Mutations in a minibinder against BMA-UBC-9

The target was BMA-UBC-9, with this sequence: MSGGIAAGRLAEERKAWRKNHPFGFIAKPSSNPDGTRNLFIWECAIPGKKGTIWEGGLYKIRMQFKDDYPSTPPKCKFDPPLFHPNVYPSGTVCLSILDENKDWKPSISVRQLLIGIQDLLTNPNVDDPAQADAYQIYCQNRVEYEKRVRRQAQQFSAEIVQRQMLDN

The binder began as this 71-residue design: QEPKTLEEQLHDVINKEMTKAYEESGDGVDDDKTAKRILKAFRKHLKREGLLSPASIKLAKKQIKIFFTLF

Modelled complex:
Amino acid sequence: MSGGIAAGRLAEERKAWRKNHPFGFIAKPSSNPDGTRNLFIWECAIPGKKGTIWEGGLYKIRMQFKDDYPSTPPKCKFDPPLFHPNVYPSGTVCLSILDENKDWKPSISVRQLLIGIQDLLTNPNVDDPAQADAYQIYCQNRVEYEKRVRRQAQQFSAEIVQRQMLDN
Amino acid sequence: QEPKTLEEQLHDVINKEMTKAYEESGDGVDDDKTAKRILKAFRKHLKREGLLSPASIKLAKKQIKIFFTLF
Repeated sequence: MSGGIAAGRLAEERKAWRKNHPFGFIAKPSSNPDGTRNLFIWECAIPGKKGTIWEGGLYKIRMQFKDDYPSTPPKCKFDPPLFHPNVYPSGTVCLSILDENKDWKPSISVRQLLIGIQDLLTNPNVDDPAQADAYQIYCQNRVEYEKRVRRQAQQFSAEIVQRQMLDN
Repeated sequence: QEPKTLEEQLHDVINKEMTKAYEESGDGVDDDKTAKRILKAFRKHLKREGLLSPASIKLAKKQIKIFFTLF
């Protein structure tokens, strides 16, 4: 029965999001087979920041919450995986505020997580390499890195991705 | 520095009206009623700004539908 602390907190996060979501972001609970909403899995999308090489892209990310949320952070996974130094080949985001042993705090909101991941896109952490390809290119050939990111933004254009999310 | 797009202006109206709806009704917010309020508020905004047109209303209806589908 989903009447516990995690379910209550997730209901409040959805309410807060509906009252005041940041422009361009999408965050919705997934649907169960019976048509009801599953608050423990959110299908989200993060826009690339205006004025950056990520601009124009809309990047799908799944947030999966455990029964002990908010004591533990959600697992955040780009699907499909992104070309980015701090994203594992699986799509999982490497970020200290998503790590219960580092900077996760129960007070961190879904809004703060999604904005924090958006900031990570633009500001890679060179101390936390998660995939070899993007990390090596970022460190060794910034012109090639930027080319790869701009091509990815075109691949995941906001128009295409928003349509995909509306169709599901 | 740059002026807000129509989409950004509508986004501000959506946030304001959703906040009002939750303040008035708590957990009992009626999405259909709120969607109509958002459109009415945005139409007034467009008229004040000299931006009211069939195109701007079509955009507003589309974006409001997207909001209630994805949020």

All structures and binding outcomes described here were predicted by computer, not measured.

The first step put valine in place of Asn15 and isoleucine in place of Tyr22 in the binder's first helix, and the design ranked far lower than the baseline, the best design so far. Asn15 had hydrogen-bonded to the target's Asn20 and His21, while Tyr22 had lain against the target's Lys15, Arg18 and Lys19 and hydrogen-bonded to Arg18. The mutant could not be placed reliably on the target, but neither new side chain can form hydrogen bonds, and both branch near the backbone, which can strain a helix.

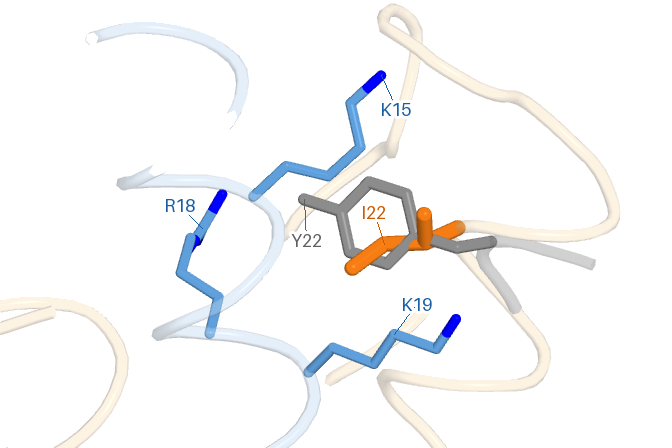
Isoleucine in place of Tyr22 near the target's Lys15, Arg18 and Lys19, with the old side chain gray, the new one orange and target residues blue. Each close-up shows one of several predicted models, with close polar atoms joined by dashes; some don't hold up in repeat predictions, and the text doesn't count them.

With alanine in place of Glu8 and histidine in place of Asn15, the design scored below the baseline. Ala8 scarcely reached the target's Phe23, against which Glu8 had rested. His15 kept the hydrogen bonds to the target's His21 but not the one to Asn20. Nearby, the binder's His11 and Thr19 each lost a bond to the target backbone, so the first helix may have been seated less well.

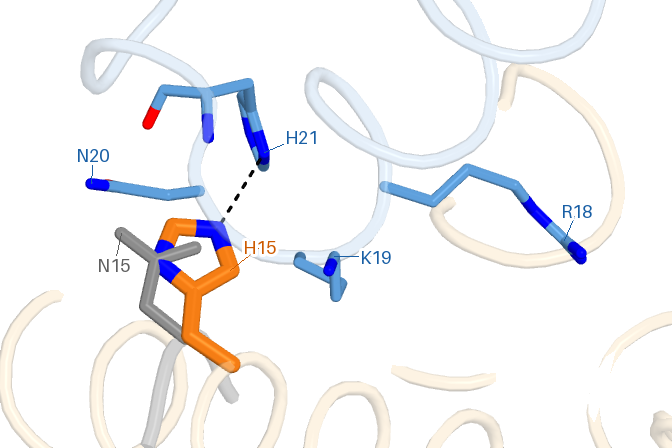
Histidine in place of Asn15, with the target's Arg18, Lys19, Asn20 and His21.

Aspartate in place of Asn15, together with leucine in place of Phe68, had a negative predicted effect. Asp15 only grazed the target's Lys19, Asn20 and His21. Aspartate is shaped like asparagine but lacks its donor group, so it cannot offer a hydrogen bond to a backbone carbonyl. That seemed the likelier cause, since binder position 68 hardly met the target's Arg18 with either side chain.

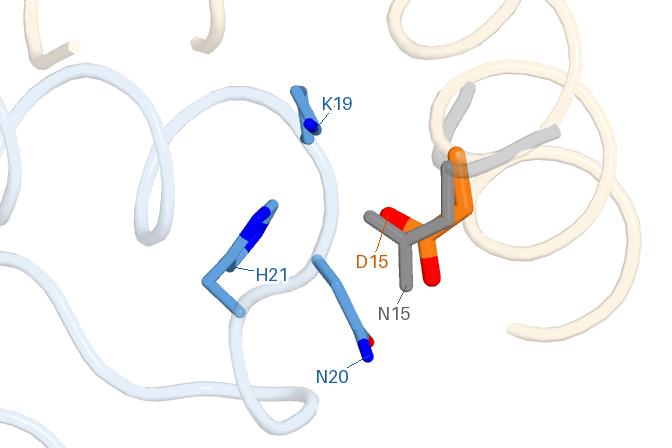
Aspartate in place of Asn15, with the target's Lys19, Asn20 and His21.

Next came phenylalanine in place of Tyr22 and serine in place of Asp31, a pair that ranked lower. Phe22 still lay against the target's Lys15, Arg18 and Lys19, but had no hydroxyl to bond with Arg18. In the binder's second helix, Ser31 gave up aspartate's salt bridge to the same arginine. Its charged tip thus lost two partners at once, and either loss could have mattered.

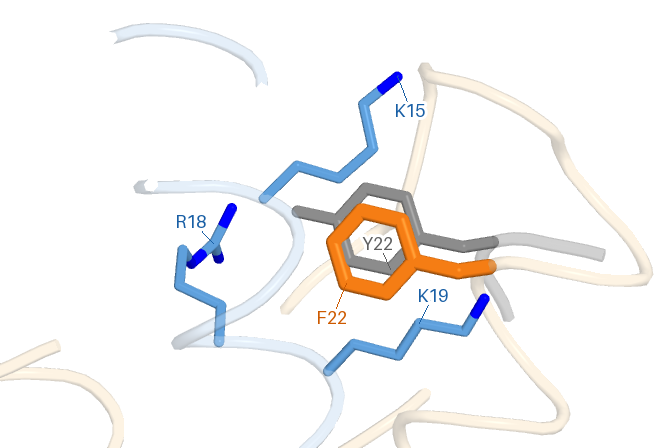
Phenylalanine in place of Tyr22, with the target's Lys15, Arg18 and Lys19.

The predicted effect of histidine in place of Tyr22 and glutamate in place of Phe68 was negative. The smaller ring of His22 reached only the target's Lys19, and the binder's Met18 also slipped off the target's Arg18. Glu68, although opposite in charge to that arginine, found no lasting partner. Tyrosine's reach across three long, basic side chains was probably hard to replace.

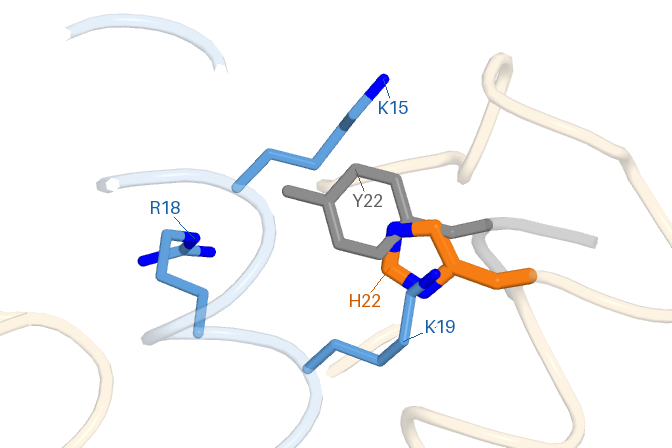
Histidine in place of Tyr22, with the target's Lys15, Arg18 and Lys19.

A design with tryptophan in place of Tyr22 and glutamate in place of Phe71 scored below the baseline. Trp22 covered the target's Lys15 and Lys19 but missed Arg18, so a larger ring did not restore tyrosine's contacts. At the binder's C-terminus, Glu71 traded packing against the target's Trp17 and Arg18 for a hydrogen bond to Trp17, and lost a backbone bond to the target's Arg14. The two mutations could not be weighed separately.

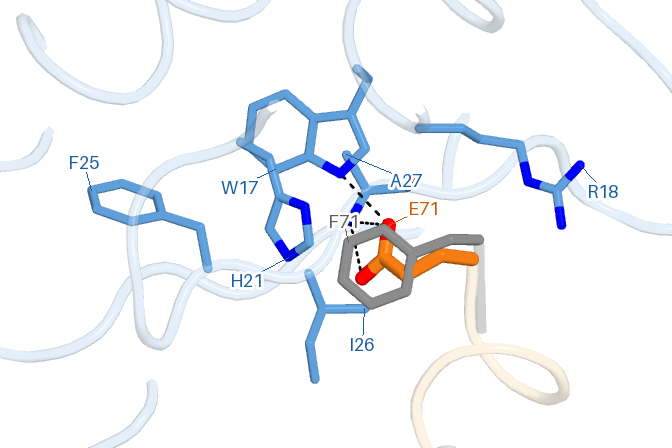
Glutamate in place of Phe71, with the target's Trp17, Arg18, His21, Phe25, Ile26 and Ala27.

Isoleucine in place of His11 and histidine in place of Phe68 gave a design that ranked much lower. His11 had hydrogen-bonded to the backbone of the target's His21 and Phe23 while nestling against both and the intervening Pro22. Ile11 kept only nonpolar contact with His21 and Phe23. Since His68 remained as peripheral as Phe68, the result suggested that this target loop favored a polar partner at binder position 11.

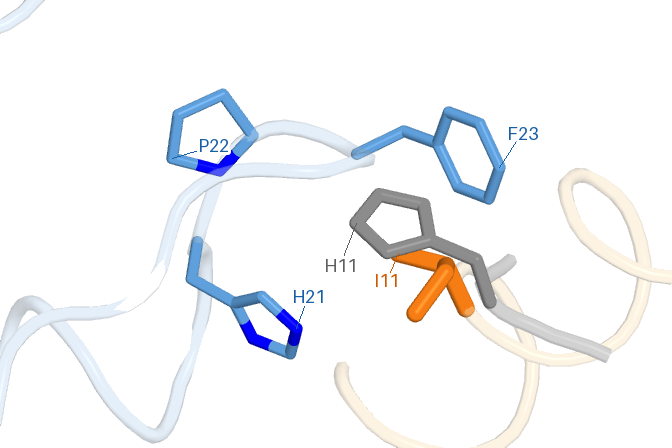
Isoleucine in place of His11, with the target's His21, Pro22 and Phe23.

When the binder took phenylalanine in place of Met18 and methionine in place of Phe67, the predicted effect was negative. Phe18 leaned on the target's Arg18 as methionine had, but Met67, in the third helix, kept none of the old ring's contact with the target's Arg18 and His21. A flat aromatic face stacks well against such side chains, and its removal may have been the larger cost.

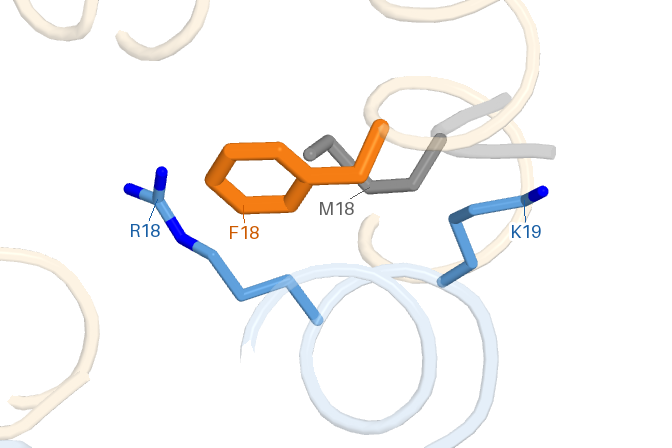
Phenylalanine in place of Met18, with the target's Arg18 and Lys19.

The step with aspartate in place of Glu8 and valine in place of Tyr22 scored far below the baseline. No dependable bound arrangement emerged, leaving no new contacts to examine. Both mutations shortened side chains that had touched the target, at Phe23 and around Arg18 respectively, and both introduced residues less suited to a helix.

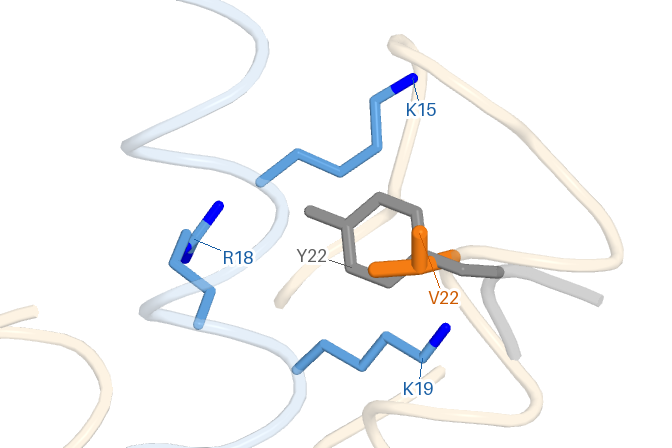
Valine in place of Tyr22, with the target's Lys15, Arg18 and Lys19.

For isoleucine in place of Tyr22 and leucine in place of Asp27, the predicted effect was strongly negative. Ile22 touched the same three target residues as tyrosine but made no hydrogen bond to Arg18. Leu27, in a binder loop, lost the salt bridge to the target's Lys15. Nonpolar contact alone appeared insufficient on this positively charged patch.

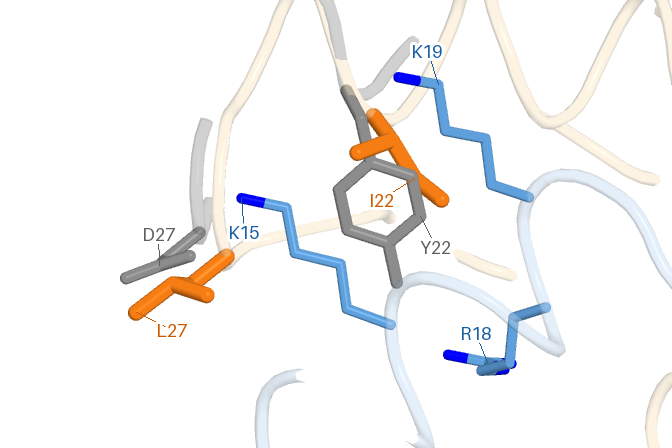
Isoleucine in place of Tyr22 and leucine in place of Asp27, with the target's Lys15, Arg18 and Lys19.

Arginine in place of Glu7, paired with isoleucine in place of Met18, ranked far lower. The original residues had rested against the target's Phe23 and Arg18 respectively, but the mutant's position on the target was too uncertain to interpret. The charge reversal or the extra branched residue in the first helix might have been responsible.

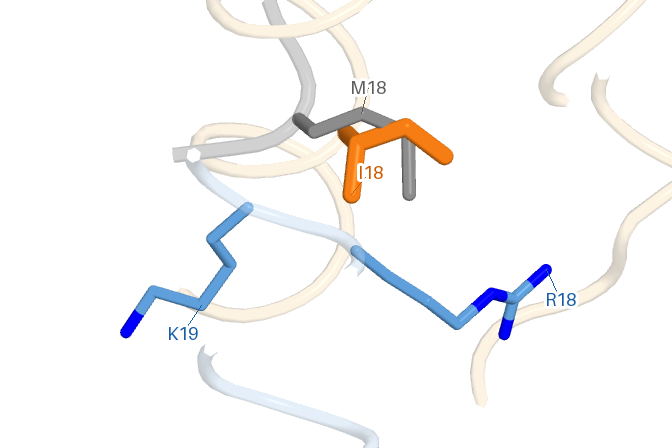
Isoleucine in place of Met18, with the target's Arg18 and Lys19.

With aspartate in place of Glu23 and methionine in place of Ile66, the design ranked higher, and both mutations entered the baseline. Ile66 had touched only Leu166 in the target's C-terminal helix, whereas the longer, more flexible Met66 also reached Gln162. Asp23 just brushed the target's Lys19, where Glu23 had made no stable contact. The wider packing of Met66 was a plausible explanation, though it was not tested alone.

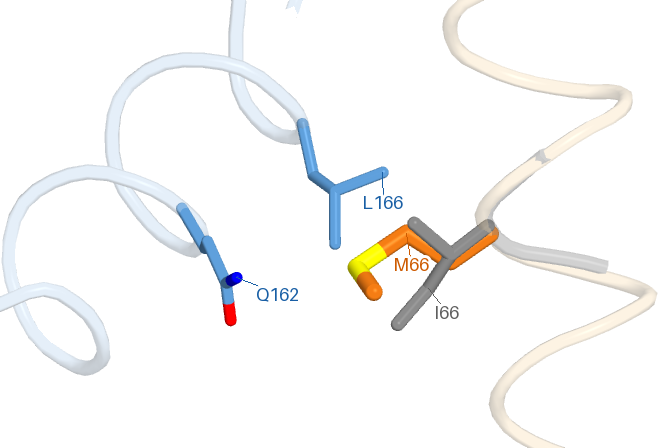
Methionine in place of Ile66, with the target's Gln162 and Leu166.

Glutamine in place of Asn15 and asparagine in place of Phe71 scored above that baseline, and both were carried forward. Gln15 lay along the target's Lys19 and Asn20 and kept the bond to the His21 backbone, though not those to the Asn20 and His21 side chains. In the preceding baseline, Phe71 had packed against the target's Trp17, His21, Ile26 and Ala27. Asn71 kept the packing on Trp17 and its own backbone bond to Arg18, lost the one to Arg14, and added hydrogen bonds to Trp17 and the Ala27 backbone. The binder's Thr69 also gained a backbone bond to the target's Lys28. An amide can both donate and accept, and these new bonds may have outweighed the losses, which included His11's bond to the target's Phe23.

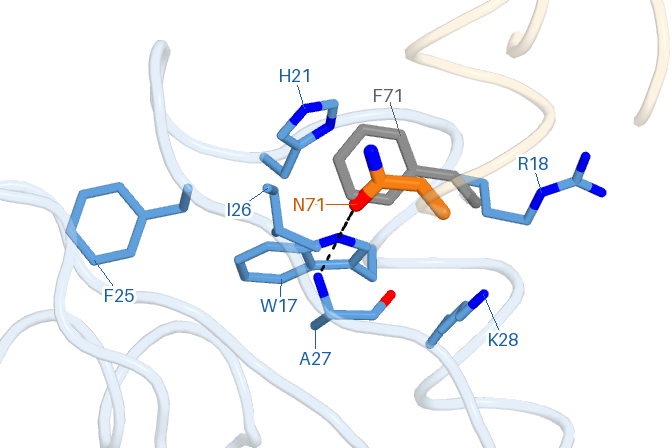
Asparagine in place of Phe71, with the target's Trp17, Arg18, His21, Phe25, Ile26, Ala27 and Lys28.

The following step, glutamine in place of Tyr22 and glycine in place of Asn71, had a large negative predicted effect. Gln22 stayed against the target's Lys15 and Lys19, but bonded to the Lys15 backbone instead of Arg18. Gly71 retained none of asparagine's contacts and made only a backbone bond to the target's Arg14, while the link from Thr69 to the target's Lys28 disappeared. The binder's tail had probably lost its anchor.

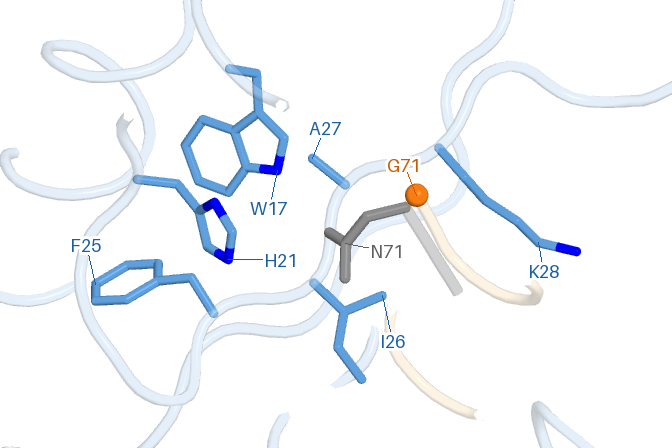
Glycine in place of Asn71, with the target's Trp17, His21, Phe25, Ile26, Ala27 and Lys28.

Glycine in place of Asp27 and arginine in place of Thr69 left the ranking about level, and neither was kept. Gly27 gave up the salt bridge to the target's Lys15. Arg69 preserved threonine's contacts with the target's Lys28 and Leu166 and added a hydrogen bond to the Leu166 backbone. The gain may have offset the loss, or both may have mattered little.

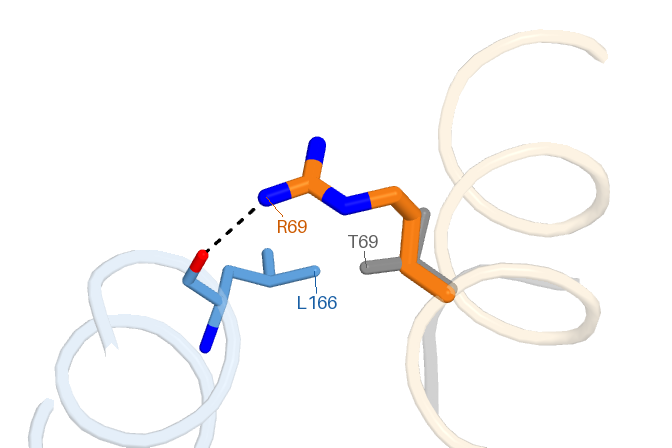
Arginine in place of Thr69, with the target's Leu166.

A binder with alanine in place of Met18 and methionine in place of Leu70 scored well below the baseline, by a large margin. Ala18 was too short to cover the target's Arg18, whereas Met70 met the same nonpolar target residues as leucine, Ile26, Met165 and Leu166. Lost packing on the arginine was the visible cost, although methionine may also have fitted less snugly. A new salt bridge from Asp23 to the target's Lys19 did not compensate.

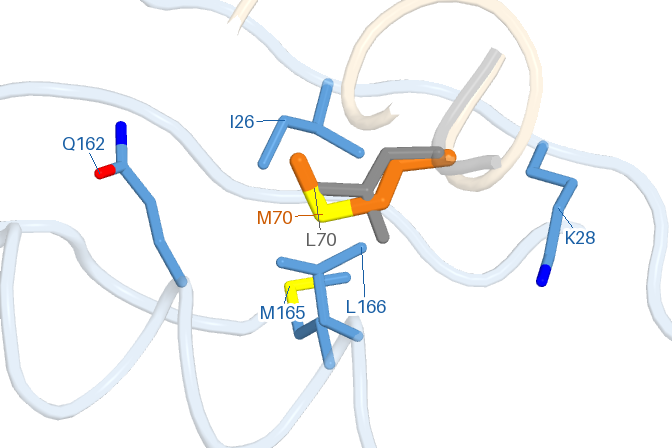
Methionine in place of Leu70, with the target's Ile26, Lys28, Gln162, Met165 and Leu166.

Glutamine in place of Tyr22, this time with histidine in place of Phe68, ranked lower. Gln22 again bonded to the backbone of the target's Lys15 instead of Arg18, and His68 supplied a hydrogen bond to that arginine without recovering the rank. The drop was smaller than when Gln22 accompanied Gly71, which suggested that Asn71 mattered, though His68 may also have softened the loss.

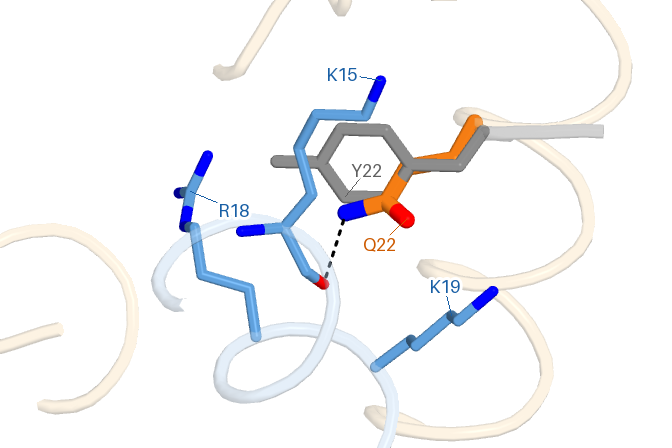
Glutamine in place of Tyr22, with the target's Lys15, Arg18 and Lys19.

The best design overall carried Gln15, Asp23, Met66 and Asn71. It ranked far higher than the starting design, and its interface was predicted with confidence.

Its sequence was: QEPKTLEEQLHDVIQKEMTKAYDESGDGVDDDKTAKRILKAFRKHLKREGLLSPASIKLAKKQIKMFFTLN

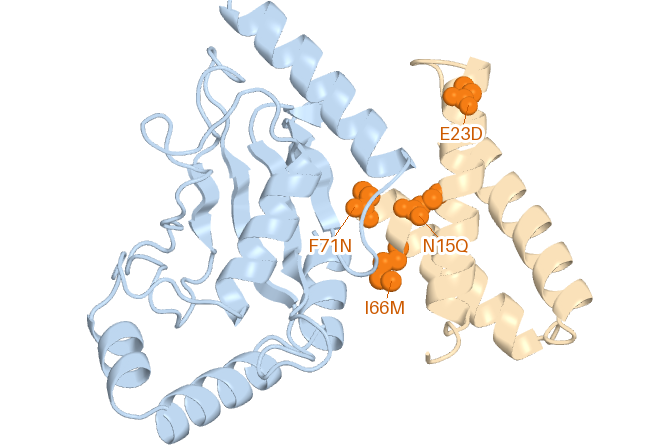
The final complex, with the target pale blue, the binder pale orange and the side chains that differ from the start as orange spheres.

Because mutations came in pairs, the preferences at single positions remained inferences. Around the target's Lys15, Arg18 and Lys19, the predictions favored packing combined with polar bonds: the ring and hydroxyl of the binder's Tyr22, the length of Met18, the aromatic face of Phe67 and the charge of Asp31, with weaker evidence for Asp27. Along the target loop from Asn20 to Phe23, they favored histidine at binder position 11 and a neutral amide at 15, with Glu7 and Glu8 retained against Phe23. The nonpolar patch around the target's Leu166 suited the binder's Met66 and Leu70, and a small amide at position 71 could link the target's Trp17 and Ala27.

The predictions argued against replacing Tyr22, shortening the side chains at binder positions 18 and 71, or exchanging polar contacts for purely nonpolar ones. Every design that put valine or isoleucine at a contact position in the first helix ranked far lower.